# Exploring a minibinder's interface with a DUF1488 protein

The starting design is a 65-residue minibinder that lays a strand and a helix against a helix of its target, a DUF1488 domain-containing protein from Betaproteobacteria.

Target sequence: MKIEFIGPATIAEDGGINYPAKIDGRDLICHFSYEVLEDIDPEAFLGNSLEHFAKHQLALLSIAEQKILGGHAHSSKLQIFSNDLPSGWEHEER

Starting design: MKKKYKIYFFLTENGLYVFNEIDAKKVPKGAKLLKELEVEAEDENELINKAFKIFREIREELEKQ

This is the structural model for those sequences.
């Protein structure tokens, strides 16, 4: 399986991010929900999803890589939600 | 114009991650730093491609164990 992260990130209809990729030459859209962008660093999120995604893109794309390898990409789309964040990562000292 | 980026590879309970300096400071509890290195890239696309090439090499090495 050959995974390619193509980009660029664009704003999705829900306010999250759509990120183009390819699996074995076939198109895939990685969708990062607004909530996962907020939850990865909630104290720093000011509502600019493009800026916030760029700040955390390596971490977010690591999640996408793992989900693709786990067989979670379907119908040319992958969904990434807050529950895909590792435990403790969502938990800021609250 | 090329920039230098410090990247960090952590093994967590949920798998292998590559982080920049910002996210490396907020690593999940129990994560183990496997590798830290500096890469040069002209843009974010080059950075991502270089980072994930190394990511996949590390993952393959882990799977041999």

The binder's second strand makes backbone hydrogen bonds to target A59, S62 and Q66, while its Y17 and F19 reach W89 in a target loop. Its second helix sets I48, F52 and F55 against a surface that includes target F5, L61 and S62, and supplies R56 and R59 for salt bridges with target E65. The binder's first helix meets target D41, K55 and H56.

All structures and effects here are computed predictions, with no binding measurements behind them. At each step, a script makes one or more substitutions in the reference, the best design so far. Substitutions always refer to the binder.

## Step 1: E13D

Problem: What does E13D, which shortens an acidic loop residue, do?

Solution: Predicted affinity holds level, so the starting design remains the reference. E13 has no stable target contact, whereas D13 hydrogen bonds to target S87. A polar bond that competes with water may bring little net benefit.

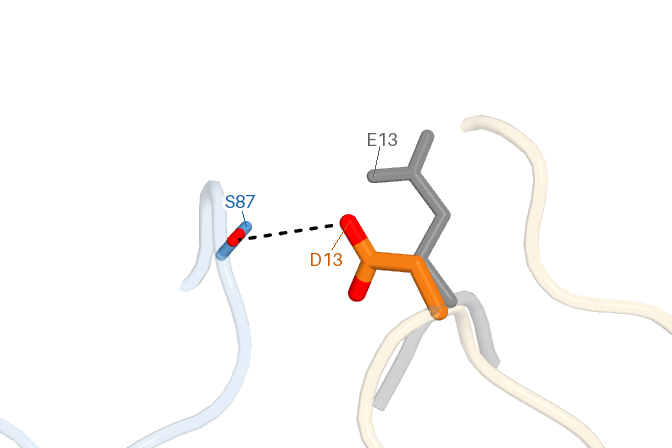
E13D near target S87, with the old side chain in gray, the new one in orange and target residues in blue. In every panel, a dashed line is a polar contact in that particular model; only those that persist from model to model count as bonds in the text.

## Step 2: F55L

Problem: How does the second helix respond when F55L trades a ring for a smaller, branched side chain?

Solution: The modelled interaction gets stronger, and F55L is carried forward. F55 rests against target S62 and E65, which L55 only grazes, and the backbone bond between binder V18 and target A59 disappears. These losses do not explain the gain, though a bulky ring may be an awkward neighbour for such polar residues.

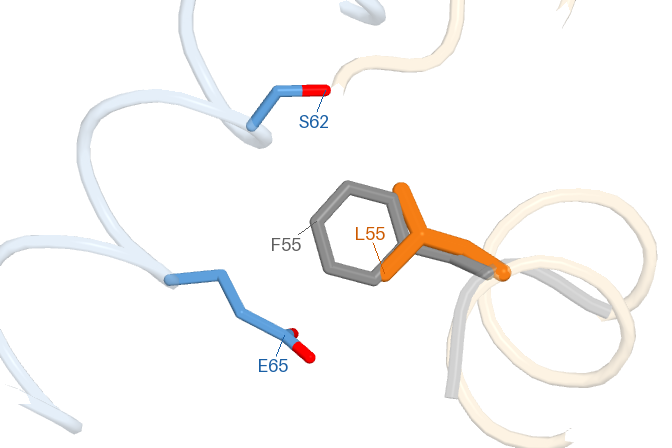
F55L beside target S62 and E65.

## Step 3: E13D

Problem: What does E13D do with L55 in place?

Solution: Predicted affinity is again about the same, and E13 stays. This time neither side chain holds a contact with the target, suggesting that the earlier bond to target S87 is marginal.

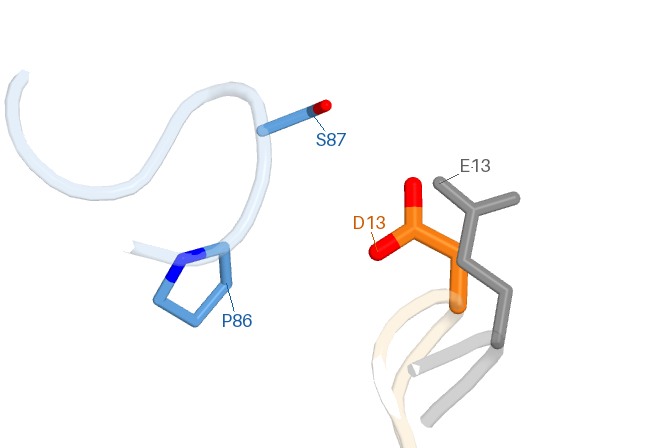
E13D with target P86 and S87.

## Step 4: I7M+P28F

Problem: What follows from I7M+P28F, which alters the first strand and a loop together?

Solution: The modelled interaction is essentially unchanged, and neither substitution is kept. M7 loses the faint contact I7 has with target L58. P28 lies against target P86 and W89, while F28 covers G88 and W89, and binder K26 gains a hydrogen bond to the backbone of target I40. The two substitutions could be individually neutral or could cancel out.

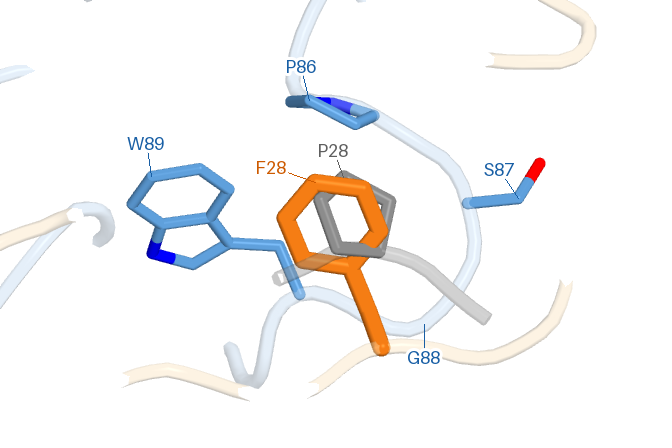
P28F alongside target P86, S87, G88 and W89.

## Step 5: K25E

Problem: Does reversing a charge in the first helix with K25E matter?

Solution: There is no clear predicted gain or loss, so the reference stands. Neither K25 nor E25 engages the target consistently, which probably explains why either charge is tolerated.

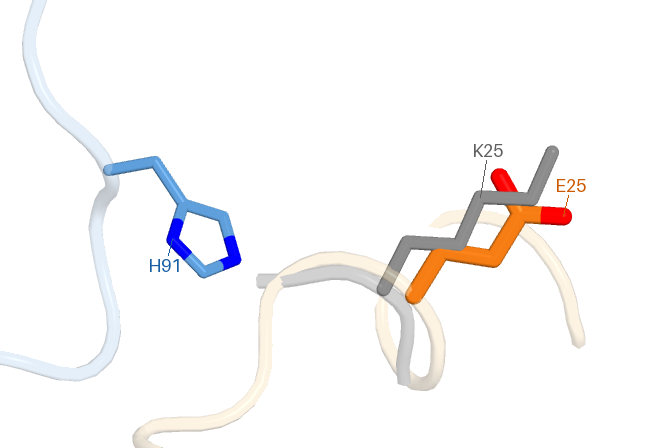
K25E with target H91.

## Step 6: F19N

Problem: What happens when F19N puts a small polar group on the second strand?

Solution: Predicted affinity hardly moves, and F19 is retained. The ring sits against target A59 and W89, while N19 merely brushes these and L58. Binder Y17 picks up contact with target W89, perhaps making up for the missing ring.

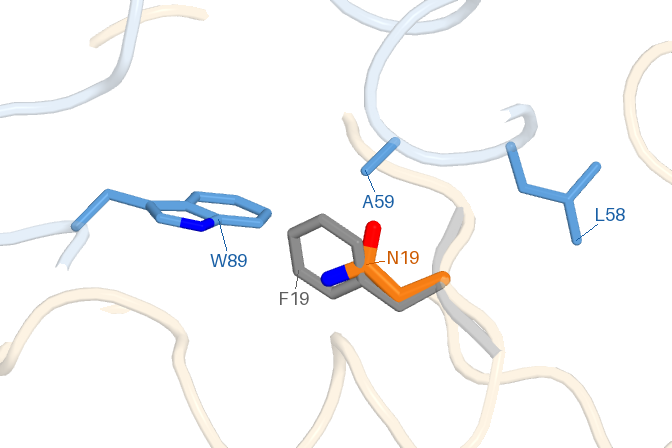
F19N among target L58, A59 and W89.

## Step 7: E13K

Problem: How does E13K, a switch from negative to positive charge in a loop, fare?

Solution: The modelled interaction stays much as it is, and so does the reference. Like the glutamate, K13 finds no lasting partner on the target, so its charge seems to count for little.

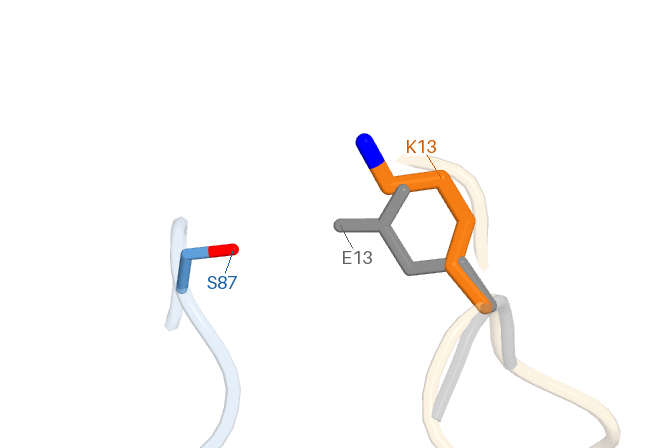
E13K near target S87.

## Step 8: R59P

Problem: What is the effect of R59P, late in the second helix?

Solution: Predicted affinity falls, and R59 stays. The arginine forms a salt bridge with target E65 and leans on L69, and proline does neither. Proline also lacks the backbone NH that a helix uses for hydrogen bonding, so distortion may add to the cost. A new bond from binder E13 to target S87 does not compensate.

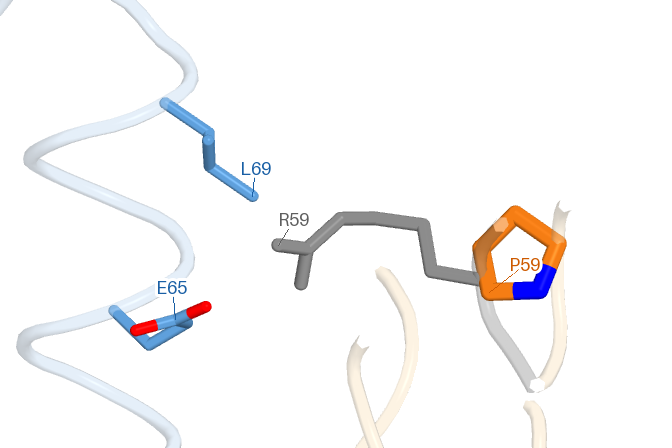
R59P beside target E65 and L69.

## Step 9: E44V

Problem: What comes of E44V, which places a nonpolar residue early in the second helix?

Solution: It is expected to leave affinity about the same and is not adopted. E44 rests against target Q57, which V44 scarcely reaches, and binder I48 loses its contact with that glutamine too. Packing at this spot appears to contribute little.

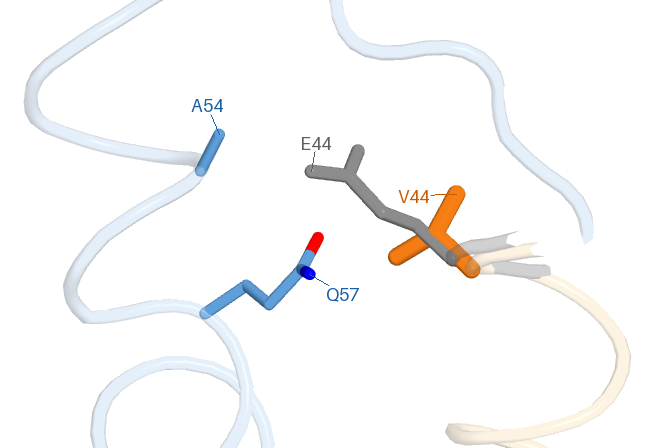
E44V with target A54 and Q57.

## Step 10: F19M

Problem: How does the second strand take F19M, a flexible nonpolar chain in place of a ring?

Solution: The result is a predicted gain, and F19M joins F55L in the reference. M19 keeps the ring's contact with target W89 but gives up A59. Binder Y17 now meets that alanine, V18 recovers its backbone bond to it, and K26 settles against target D41. Contacts of binder V18 with target L58 and binder E44 with target Q57 lapse.

Methionine may let the strand seat better while still covering the tryptophan, which the shorter, polar asparagine hardly does.

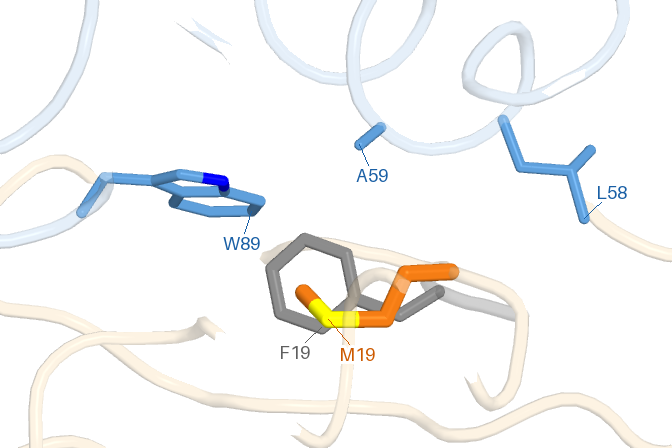
F19M among target L58, A59 and W89.

## Step 11: I48H

Problem: What does I48H do by bringing a polar ring into the second helix?

Solution: Predicted affinity is steady, and I48 remains. Isoleucine touches target F5, Q57 and L61, whereas histidine hydrogen bonds to Q57 and lies against it and L58. Among other shifts, binder V18 and F52 also reach target L58, while binder R56 stops packing against target I3. The exchange seems roughly even.

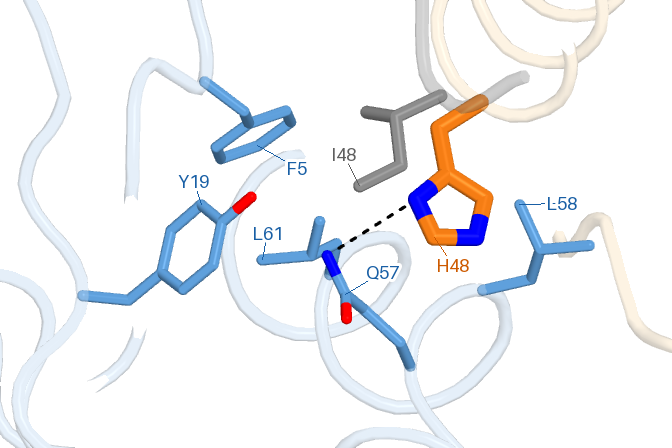
I48H with target F5, Y19, Q57, L58 and L61.

## Step 12: F52W

Problem: What happens when F52W enlarges an aromatic residue midway along the second helix?

Solution: The modelled interaction gets weaker, so F52 is kept. W52 preserves the contacts with target F5, L61, S62 and E65, adding L58 and a hydrogen bond to E65. Elsewhere, binder E44 regains target Q57, but binder N14, Y17 and K26 lose packing against target P86, A59 and D41, respectively. The larger ring may gain local contact at the expense of the overall fit.

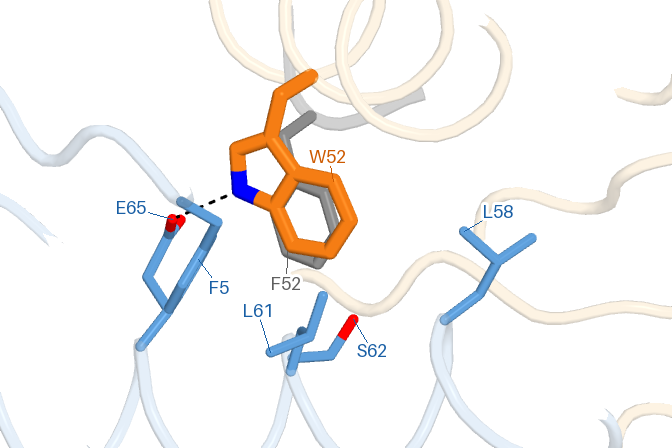
F52W amid target F5, L58, L61, S62 and E65.

## Step 13: I22L

Problem: Does I22L, which moves a side-chain branch in the first helix, make a difference?

Solution: Little change in affinity is predicted, and the reference keeps I22. Contact shifts from target K55 to neighbouring H56, apparently an equivalent resting place for a nonpolar side chain of this size.

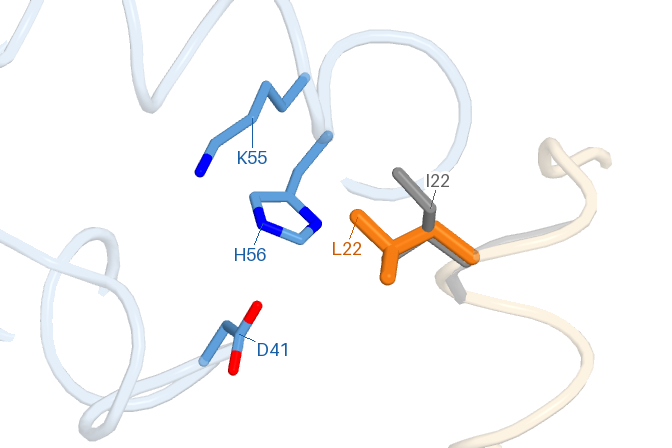
I22L near target D41, K55 and H56.

## Step 14: Y17M+G30Y

Problem: How does Y17M+G30Y fare, removing a tyrosine from the second strand and adding one to a loop?

Solution: Predicted affinity rises, and both substitutions enter the reference. M17 keeps the tyrosine's contacts with target A59, S62, I63, P86 and W89, dropping Q66. Where G30 has no stable contact, Y30 hydrogen bonds to the backbone of target S87. Binder T12 replaces N14 against target P86, binder M19 reaches target A59, and binder I48 leaves target F5.

Methionine may fit better between the target's helix and loop, and the new tyrosine may steady that loop, but neither is tested alone.

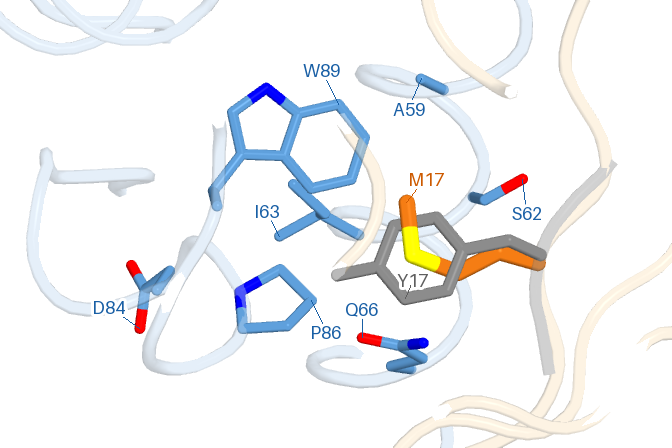
Y17M with target A59, S62, I63, Q66, D84, P86 and W89.

## Step 15: M17Y+M19F

Problem: With Y30 present, what does M17Y+M19F do by restoring both rings to the second strand?

Solution: It brings a large predicted loss, and both methionines stay. Y17 gains packing and a hydrogen bond with target Q66 but loses A59 and W89, while F19 touches the same residues as M19. Binder V18 loses its backbone bond to target A59, binder T12 leaves target P86, and binder E13 loses its bond to the backbone of target S87.

New contacts with target L58 and F5 do not make up for this. Together, the rigid rings probably hinder the strand's seating, though their separate shares are unknown.

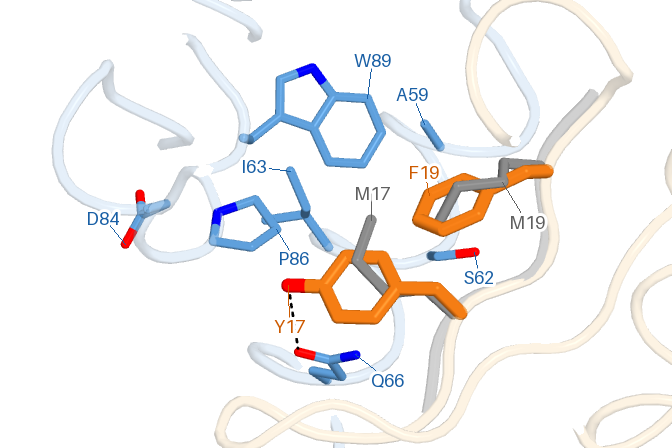
M17Y+M19F with target A59, S62, I63, Q66, D84, P86 and W89.

## Step 16: E13L

Problem: What is the effect of making a loop position nonpolar with E13L?

Solution: The modelled interaction is about as strong as before, and E13 is retained. In this reference, E13 hydrogen bonds to both the backbone and side chain of target S87. L13 lets go of that serine, as does binder Y30, while binder I48 regains target F5. The bonds to the serine therefore look dispensable.

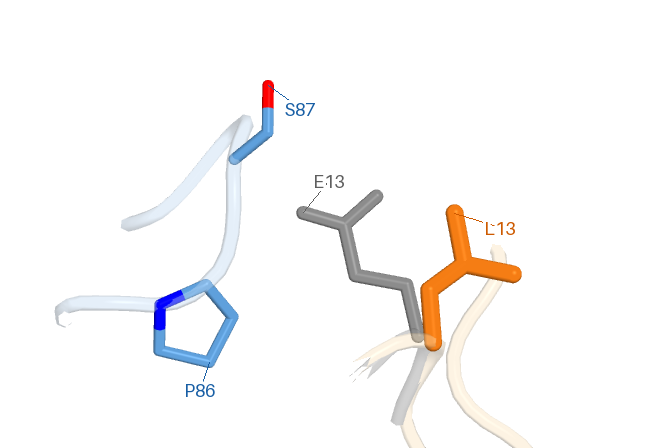
E13L beside target P86 and S87.

## Step 17: I48P

Problem: How does the second helix respond to I48P?

Solution: This substitution is expected to reduce affinity and is not kept. P48 holds the isoleucine's contacts with target Q57 and L61 and adds L58. The backbone of binder E44 gains a bond to target Q57, while binder R59 loses packing against target E65. The contacts offer no clear explanation, but proline may strain the helix in a way histidine does not.

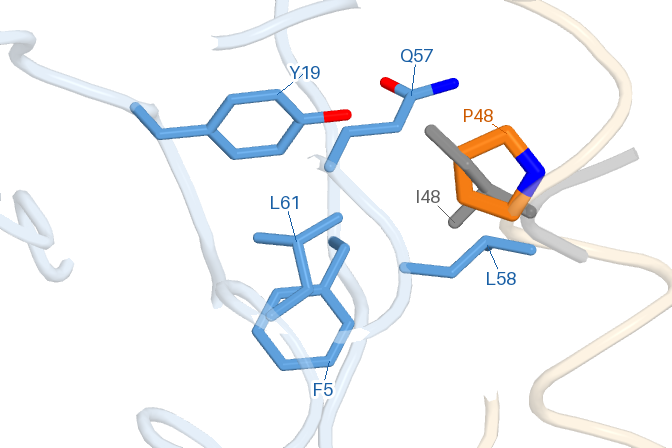
I48P with target F5, Y19, Q57, L58 and L61.

## Step 18: E13R

Problem: What does E13R do by placing a long, positive side chain in the loop?

Solution: Predicted affinity shows no real change, and the reference stands. R13 gives up the glutamate's bonds to target S87 without finding another partner. Binder P28 now touches that serine and binder I48 meets target F5, which may offset any small cost.

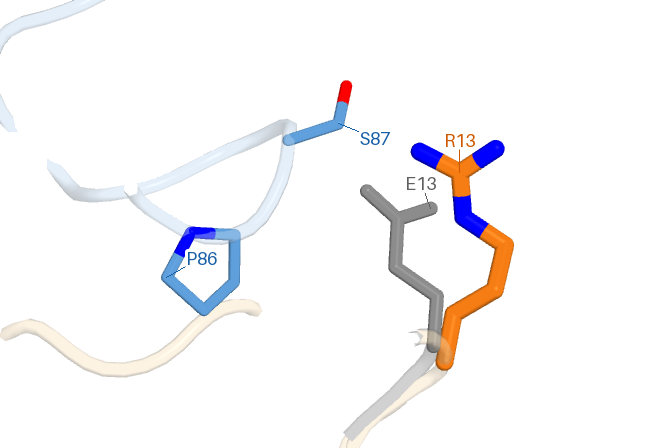
E13R near target P86 and S87.

## The resulting design

The best design overall comes from step 14 and carries Y17M+F19M+G30Y+F55L. It shows a large predicted gain over the start, and its interface is modelled with confidence.

Final sequence: MKKKYKIYFFLTENGLMVMNEIDAKKVPKYAKLLKELEVEAEDENELINKAFKILREIREELEKQ

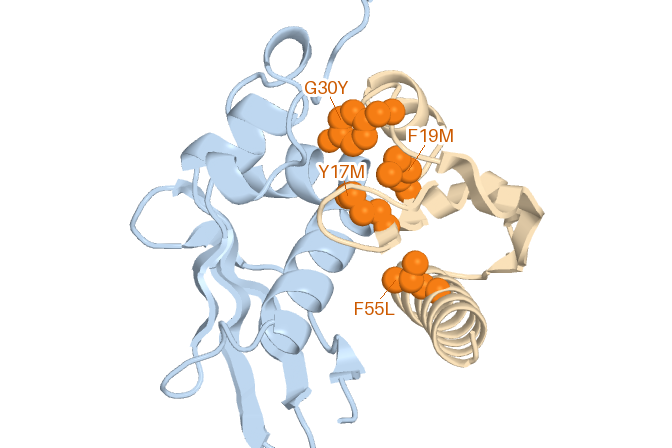
The whole final complex, with the target in pale blue, the binder in pale orange and side chains that differ from the start as orange spheres.

## What this target wants from a binder

The predictions favor a binder strand whose backbone hydrogen bonds to target A59, S62 and Q66, with flexible nonpolar side chains facing target A59, I63, P86 and W89. Methionine suits binder position 19 on its own, while M17 is supported in combination with Y30. Nearby, binder D23, K26, V27 and P28 help surround target W89.

Along the binder's second helix, the favored arrangement has leucine at 55, phenylalanine at 52 against target F5 and L61, and arginines at 56 and 59 paired with target E65, although R56 is never varied. Binder positions 13, 22, 25 and 44 are indifferent to the substitutions tried.

The predictions argue against proline at binder positions 48 and 59, tryptophan at 52, and restoring the rings at 17 and 19 together. On this surface, side chains that let the whole binder settle appear to matter more than extra local contacts.